Designing an antibody Fv against a phage protein

The target is a phage protein, and the sequence used here may be just one domain of it. Its binding site spans helices and a strand, with aromatic and aliphatic side chains flanked by charged and polar ones.

Target sequence: MTMICAKEFAEWLRHRFSSDTKGVSLTREDVNHLTGRQRLDPGFVNDVHYELMQYGMAFVTDTSRENFYLIPVSQAENWRERLEYHFEKELFCNIIPIEKSG

The binder is an antibody Fv, and it starts as: VH: QVQLVQSGAEVKKPGASVKVSCKASGYTFTRYNMHWVRQAPGQGLEWMGYIDPDDGSANYHQNFKDRVTMTRDTSISTAYMELSRLRSDDTAVYYCARGSPSAVLPYLFDPWGQGTTVTVSS VL: DIVMSQSPSSLSASVGDRVTITCKSSQSVTDDMVGMKWLAWYQQKPGKSPKLLIYWGSKLYSGVPDRFSGSGSGTDFTLTISSLQPEDFATYYCQQYYTGATFGQGTKLEIK

A model of the two together, with the target as the first chain:
Amino acid sequence: MTMICAKEFAEWLRHRFSSDTKGVSLTREDVNHLTGRQRLDPGFVNDVHYELMQYGMAFVTDTSRENFYLIPVSQAENWRERLEYHFEKELFCNIIPIEKSG
Amino acid sequence: QVQLVQSGAEVKKPGASVKVSCKASGYTFTRYNMHWVRQAPGQGLEWMGYIDPDDGSANYHQNFKDRVTMTRDTSISTAYMELSRLRSDDTAVYYCARGSPSAVLPYLFDPWGQGTTVTVSS
Amino acid sequence: DIVMSQSPSSLSASVGDRVTITCKSSQSVTDDMVGMKWLAWYQQKPGKSPKLLIYWGSKLYSGVPDRFSGSGSGTDFTLTISSLQPEDFATYYCQQYYTGATFGQGTKLEIK
């Protein structure tokens, strides 16, 4: 099974969910399957988040890293800057509600 | 135990409407989209659409868009599908089915309700 | 919509036989970047609702016996039952979930 890097996964997420305005959630199992990984370290998750911020999206997780959230950051420049700061510093408490996938 | 229990069989005349209910139990109702799939006698499965029970928004297949309405009542964990202007070819078993919470498995269905037979005849 | 075509429409087989059912989509349901296959298989017994067997093209759903397997990629997929059991009488449906949900017309499996 071929692992994909954070940049490739970020591009895939962006293209796959580009029309989703409410955000989406993924389980750890989903991310493992999509990336070809058996284990997700925090470095990979942070790298995916960083790659997505340039497209106005965030990739965040809860402290257990069992759930991951892809959320659009459609705000003024101040919001984009604040999200980069918060998400790169380990997302400690404020998981933004996201639309359940249908 | 996750369970979807649907309302009973309906017999309708052409031009009427039918509203099928689907009561969910055993899980957090608002966390999973509810899908509706029908099966005409001796035929395959046809996806009709879904509702997001959290905000009530719905997405309908093009073939049903003008005739179907999907709603829910979160206080009783119940989803509804109403099909109007019924025709004889709407005779089918109508299923509710729970979708996956995962964005990459959005149309993976488990469990399904027991089905509601709707017969449209003159 | 992505059209799903199954073959055969019906087949008869004996207990212990190896059975294959094919499914063809009108466009690819495989994503080249992540190599994932947005294809599922369902079993439906007479008078019952469908039951999920396989997803991601080949992954067994919880509680499904390992005599069931899925394979294929792109537009061509196969469900295989390695040793048919009496309880496997059913109609089998493939389903894509790459865009929306569409089902094959079904394959009815009967015992000889």

Numbering runs sequentially along each chain and follows no antibody convention. In the starting complex, heavy-chain CDR-H3 lies against the target strand at V24, S25 and L26 and reaches a hydrophobic patch that includes target W12, F17 and L34. Light-chain CDR-L1 gathers around target W12, while other loops meet target R16, K22 and E29. All structures and binding effects described here come from computation, not experiment. Each round makes a replacement in the running best, which at first is the starting design.

1. Heavy-chain Y50->F is expected to leave affinity about the same. The replacement removes a hydroxyl from an aromatic ring in CDR-H2. Neither ring makes a lasting contact with the target, so the hydroxyl appears to have no partner there to lose. The starting design remains the running best.

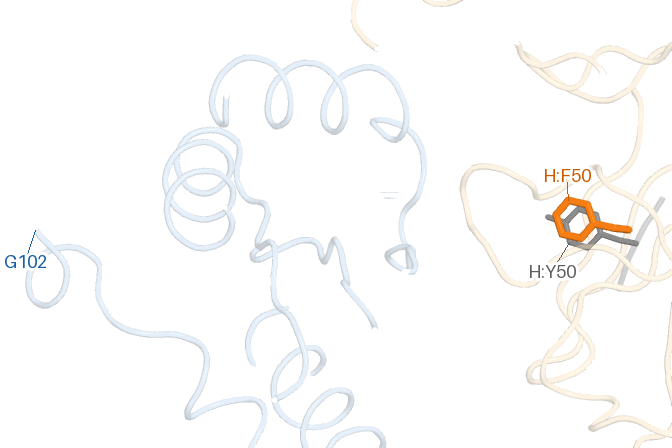
Heavy-chain Y50->F, with the old side chain in gray, the new one in orange and target G102 in blue. Throughout, dashed lines are the polar contacts of just the one model drawn; only those that persist from model to model count as bonds in the text.

2. With heavy-chain A103->V, affinity is expected to fall. The CDR-H3 alanine rests against target F17 and V24 while its backbone hydrogen-bonds to the backbone of target S25. The valine variant cannot be placed reliably, so its contacts are unknown. A side chain that branches so near the backbone may crowd this close approach, and alanine stays.

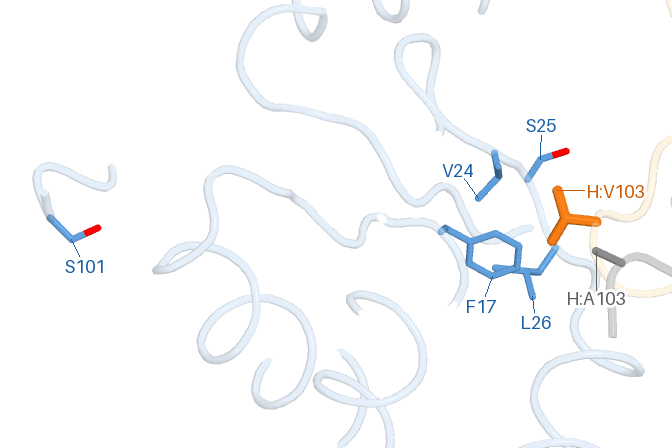
Heavy-chain A103->V with target F17, V24, S25 and L26.

3. Light-chain D31->N is expected to reduce affinity greatly. The CDR-L1 aspartate lies against target W12 and hydrogen-bonds to it, whereas the variant yields no dependable model of the complex. Asparagine is nearly the same size but neutral, which suggests that the carboxylate, a strong acceptor for an indole NH, is what matters. Aspartate is retained.

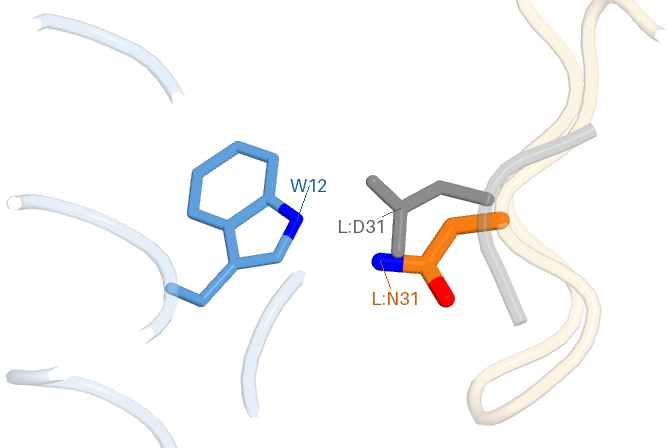
Light-chain D31->N beside target W12, with the variant laid onto the earlier design's pose.

4. Heavy-chain D52->K brings little change in expected affinity. This CDR-H2 replacement reverses a charge, yet neither the aspartate nor the lysine holds a steady contact with the target in this comparison. That probably explains the tolerance. The lysine is not carried forward.

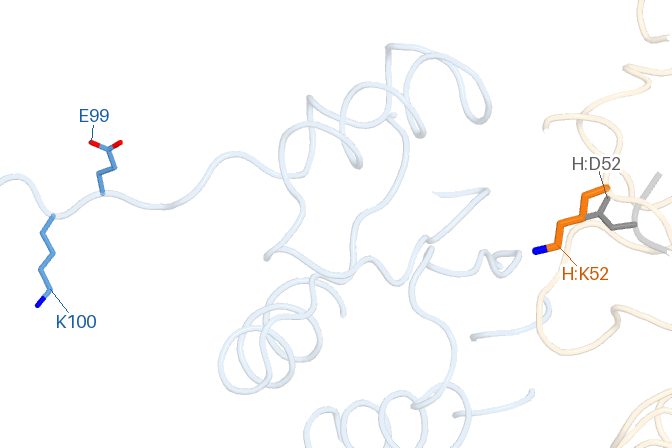
Heavy-chain D52->K with target E99 and K100.

5. Predicted affinity holds level with heavy-chain R31->S. A long, positive CDR-H1 side chain gives way to a short, neutral one, and neither engages the target consistently. The running best is unchanged.

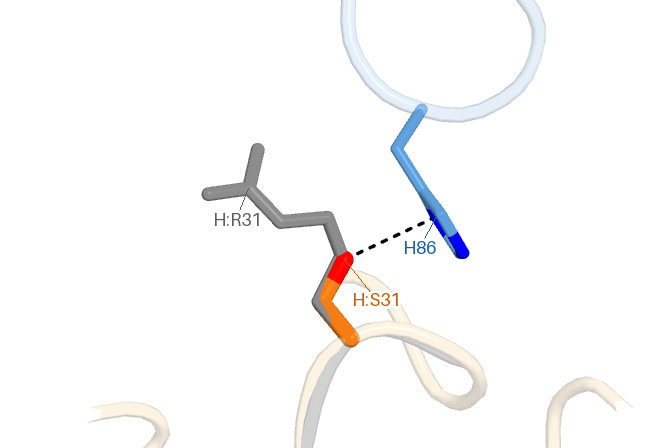
Heavy-chain R31->S near target H86, with the old binder laid onto the new pose.

6. Heavy-chain S102->A is expected to reduce affinity. The CDR-H3 serine hydrogen-bonds to target D30, and alanine has no hydroxyl to offer a carboxylate. Loss of that bond is a plausible cause, although the variant's position on the target is too uncertain to confirm it. Serine stays.

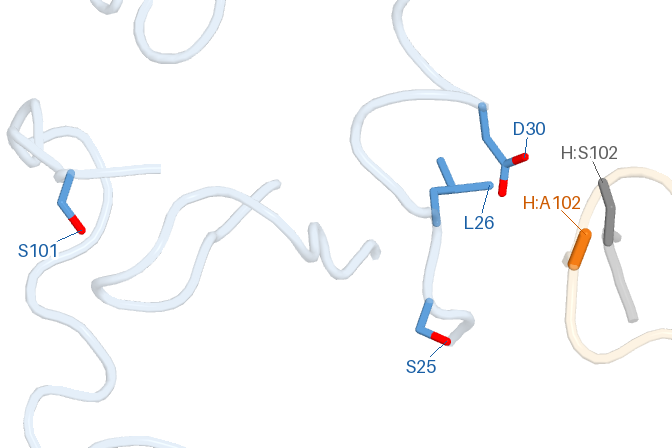
Heavy-chain S102->A with target S25, L26 and D30.

7. Light-chain W38->F is expected to enhance affinity greatly. The CDR-L1 tryptophan presses against target W12, while the smaller phenylalanine only grazes target W12 and R16. Elsewhere, heavy-chain D54 gains a salt bridge with target R82. Since direct contact at the replaced position diminishes, one inference is that the bulky indole hinders the seating of the surrounding loops and a smaller ring relieves it. This variant becomes the running best.

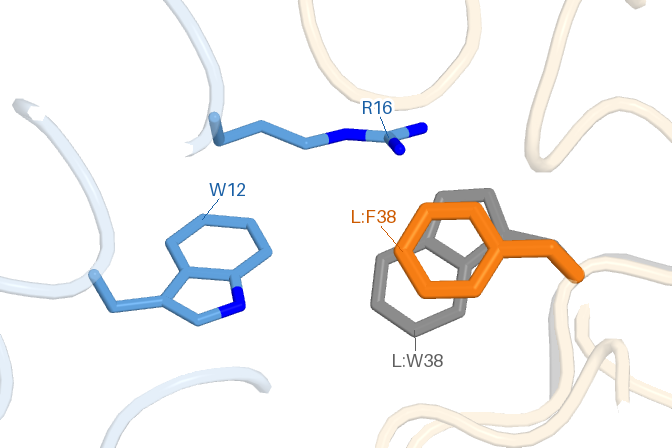
Light-chain W38->F with target W12 and R16, the old binder laid onto the new pose.

8. A reduction in affinity is expected from heavy-chain S102->R. In place of the serine's hydrogen bond, arginine forms a salt bridge with target D30 and leans on target T27. Heavy-chain R31 also comes against target E88, but heavy-chain V104 loses its contact with target L26, and the bridge from heavy-chain D54 to target R82 disappears. Accommodating the long side chain may cost more than the new charge pair returns, and serine is kept.

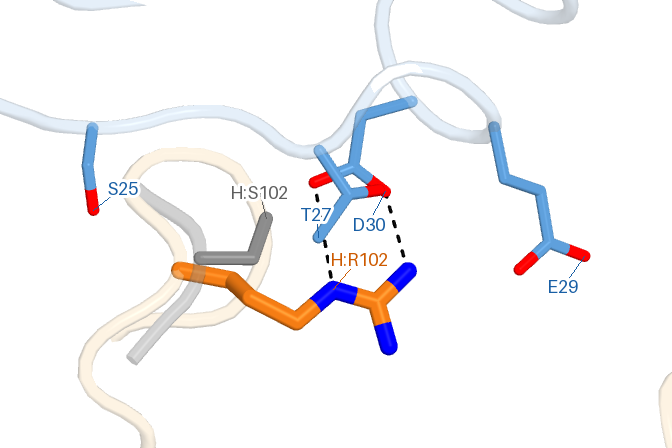
Heavy-chain S102->R with target S25, T27, E29 and D30.

9. Light-chain D31->P is expected to reduce affinity sharply. Proline cannot reproduce the aspartate side chain's hydrogen bonding to target W12, and its ring restricts the loop backbone. Either effect could contribute, but the variant has no trustworthy bound structure to distinguish them. The replacement is dropped.

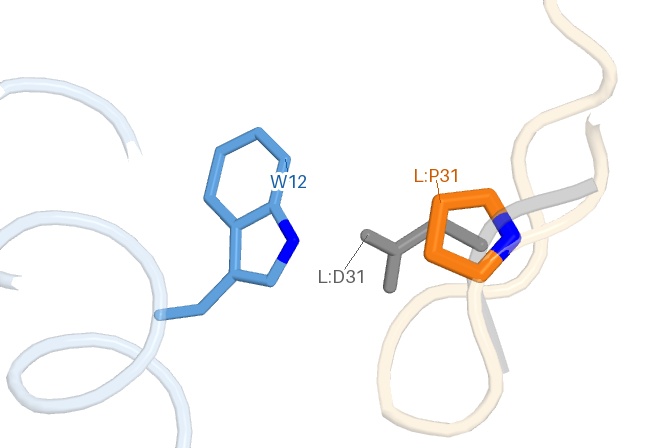
Light-chain D31->P beside target W12.

10. Heavy-chain P101->E lowers the expected affinity. The backbone of this CDR-H3 proline hydrogen-bonds to target S25, whereas glutamate merely brushes that residue. Proline's rigidity may hold the backbone carbonyl toward the target strand in a way that a flexible residue does not. Proline remains.

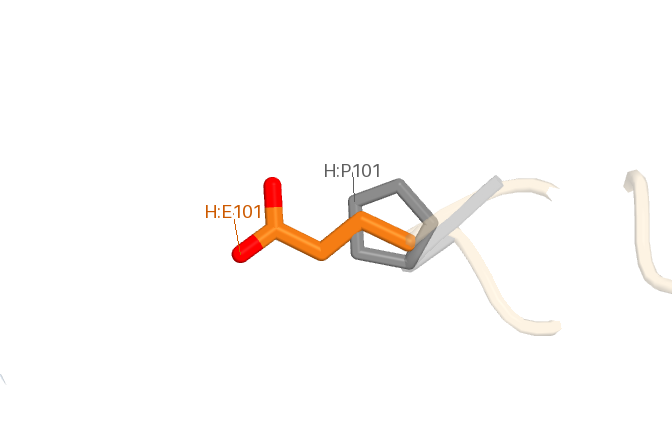
Heavy-chain P101->E, with no target residue close enough to be drawn.

11. Heavy-chain P106->A is expected to enhance affinity. Neither residue at this CDR-H3 position is in steady contact with the target, and the salt bridge between heavy-chain D54 and target R82 is lost, so the contacts do not explain the gain. Removing the proline ring might let the loop settle more comfortably, and the lost bridge appears dispensable. The running best now carries light-chain W38->F + heavy-chain P106->A.

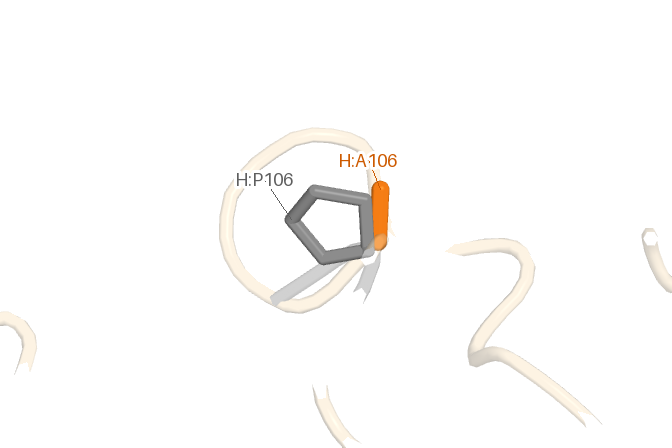
Heavy-chain P106->A, shown alone because no target residue lies near enough to draw.

12. A large reduction in affinity is expected for light-chain D31->L. Leucine still lies against target W12 but lacks the aspartate's hydrogen bond. Light-chain Y98 gains a hydrogen bond to target W12, and the backbone of light-chain Y97 gains another to target R16. However, heavy-chain P101 and A103 lose their backbone bonds to target S25, and heavy-chain V104 parts from target W12. The aspartate thus seems to help position the whole interface, which hydrophobic contact alone does not achieve, and it stays.

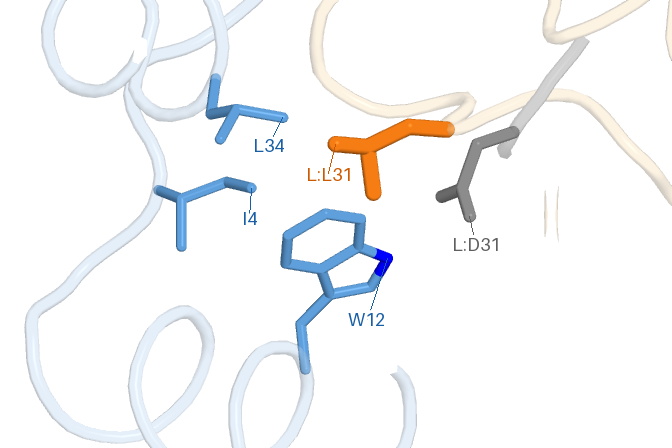
Light-chain D31->L with target I4, W12 and L34.

13. Heavy-chain A103->M is expected to reduce affinity. Methionine preserves both the packing against target F17 and V24 and the backbone bond to target S25, so the contacts offer no clear cause. Taken with the valine result, this suggests a space that suits a methyl group better than a larger hydrophobic side chain. Alanine is retained.

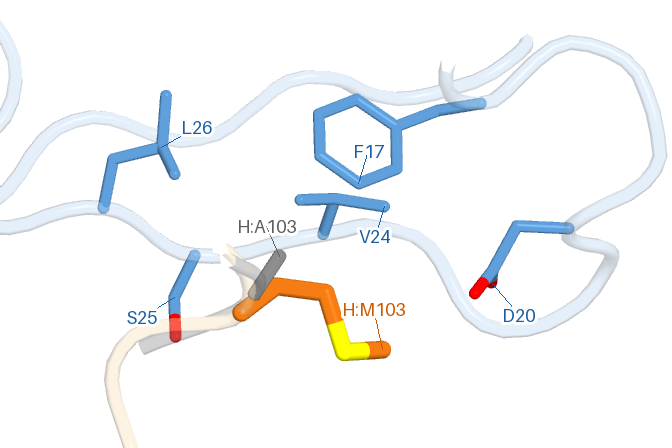
Heavy-chain A103->M with target F17, D20, V24, S25 and L26.

14. With heavy-chain R31->F, expected affinity is essentially unchanged. In the running best the arginine just skims target H86, while phenylalanine settles against target H86 and F87. The added aromatic contact brings no evident benefit, perhaps because it lies outside the main patch. The running best keeps arginine.

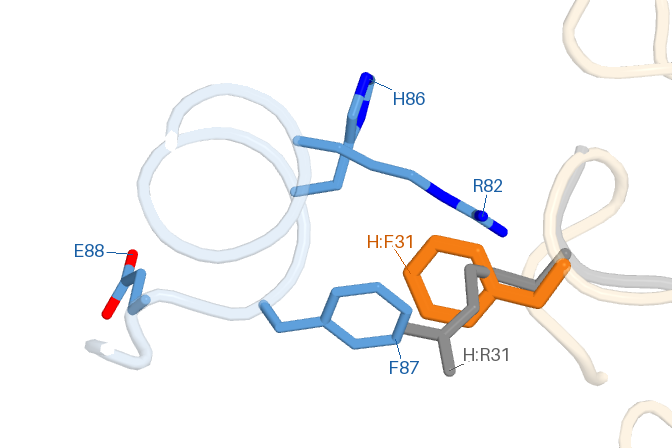
Heavy-chain R31->F with target R82, H86, F87 and E88.

15. Heavy-chain S102->R, now made in a design carrying heavy-chain A106, is expected to have little effect on affinity. Arginine exchanges the serine's hydrogen bond for salt bridges with target E29 and D30, and it rests on target T27. Light-chain M33 gains contact with target I4, while heavy-chain V104 loses contact with target F17. Gains and losses may roughly cancel, and the contrast with round 8 suggests that a replacement's effect depends on the rest of its loop. Serine stays.

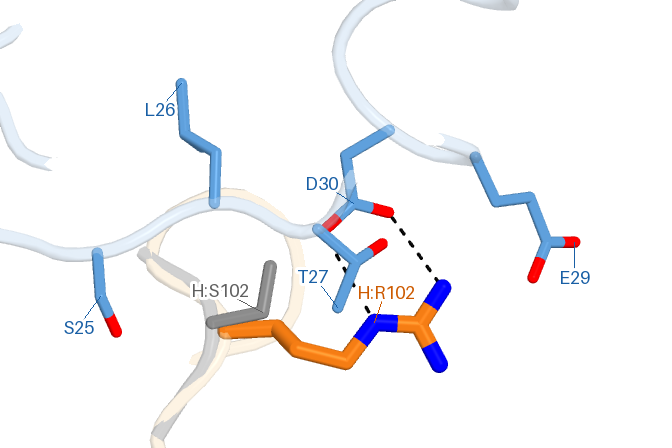
Heavy-chain S102->R with target S25, L26, T27, E29 and D30.

16. Affinity is expected to drop with light-chain Y98->E. The CDR-L3 tyrosine lies against target R16 and bonds to it through the backbone. Glutamate keeps the backbone bond but gives up the packing, and it forms no salt bridge despite its complementary charge. Light-chain F38 makes closer contact with target R16, apparently without making up for the missing ring. Tyrosine is kept.

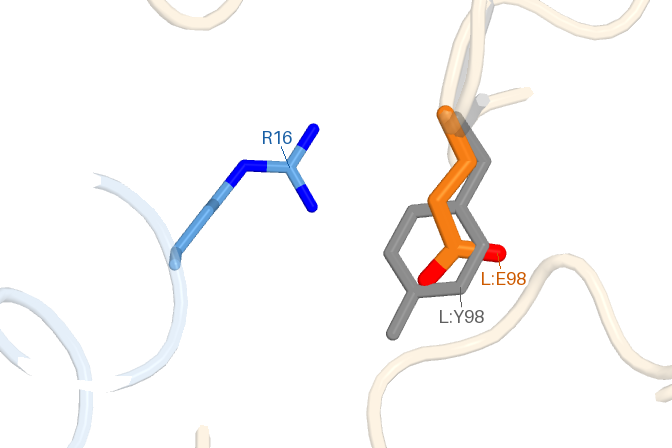
Light-chain Y98->E beside target R16.

17. Heavy-chain R31->S, made in the present running best, leaves predicted affinity about where it is. The arginine's glancing contact with target H86 gives way to serine resting against target F87. Positive, aromatic and small polar side chains all fare alike here, so the position probably contributes little. The replacement is not adopted.

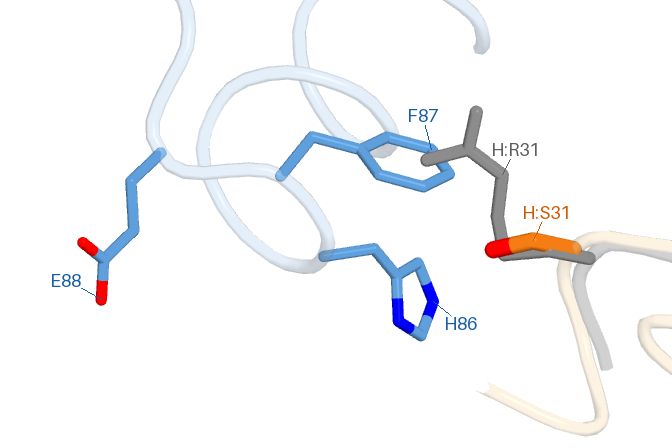
Heavy-chain R31->S with target H86, F87 and E88.

18. Light-chain F38->Y is expected to reduce affinity. Phenylalanine lightly touches target R16, and tyrosine lightly touches target W12 and R16 without gaining a hydrogen bond to either. The hydroxyl may add bulk or polarity where neither is useful, a reading that also fits the poorer prediction for tryptophan. Phenylalanine remains.

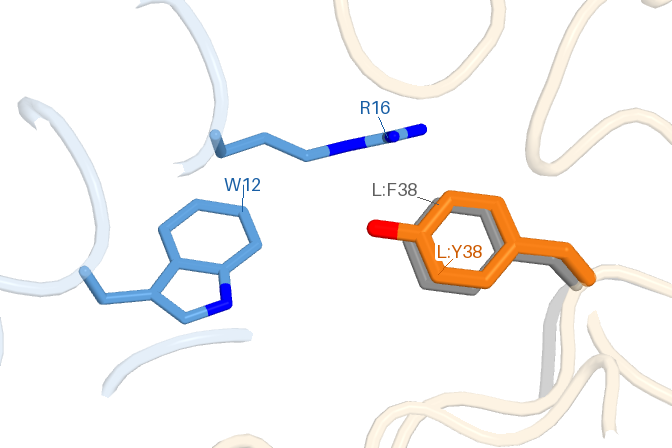
Light-chain F38->Y with target W12 and R16.

The best design overall comes from round 11 and carries light-chain W38->F + heavy-chain P106->A. Its expected affinity is far higher than that of the starting design, and its interface is predicted with confidence.

Final sequence: VH: QVQLVQSGAEVKKPGASVKVSCKASGYTFTRYNMHWVRQAPGQGLEWMGYIDPDDGSANYHQNFKDRVTMTRDTSISTAYMELSRLRSDDTAVYYCARGSPSAVLAYLFDPWGQGTTVTVSS VL: DIVMSQSPSSLSASVGDRVTITCKSSQSVTDDMVGMKFLAWYQQKPGKSPKLLIYWGSKLYSGVPDRFSGSGSGTDFTLTISSLQPEDFATYYCQQYYTGATFGQGTKLEIK

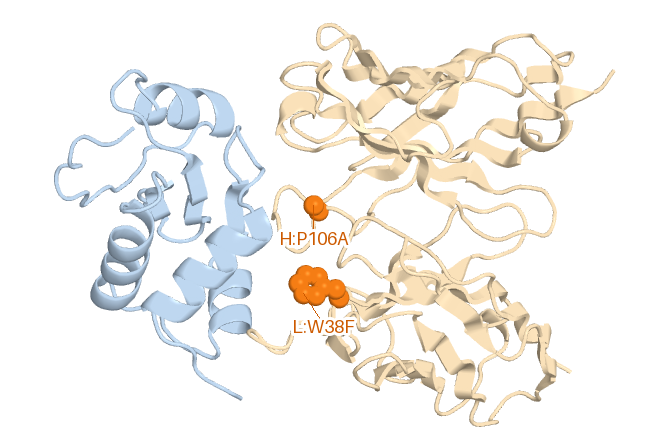
The whole final complex, with the target in pale blue, the binder in pale orange and the side chains that differ from the start as orange spheres.

The predictions favor a binder that covers the hydrophobic patch around target W12, F17 and L34 while hydrogen-bonding its backbone to target S25. Heavy-chain V104 and light-chain M33, V34 and M36 supply much of the nonpolar cover. Around it, heavy-chain D52, D55 and S57 meet target K22 in the final model, and light-chain K59 pairs with target E29. These roles rest on modelled contacts alone, since only heavy-chain D52 is varied, with little effect at a stage when it has no steady partner.

Among the positions tested, the strongest preference is for aspartate at light-chain 31, facing target W12. In heavy-chain CDR-H3, the predictions favor proline at 101, a hydrogen-bond donor such as serine at 102 for target D30, a small alanine at 103, and alanine over proline at 106. In the light chain they favor phenylalanine at 38 and the tyrosine ring at 98 against target R16. Heavy-chain 31 and 50 are indifferent to the replacements tried. What the predictions discourage is removing the carboxylate at light-chain 31, enlarging heavy-chain 103, placing glutamate at heavy-chain 101 or light-chain 98, and using a larger or more polar ring at light-chain 38.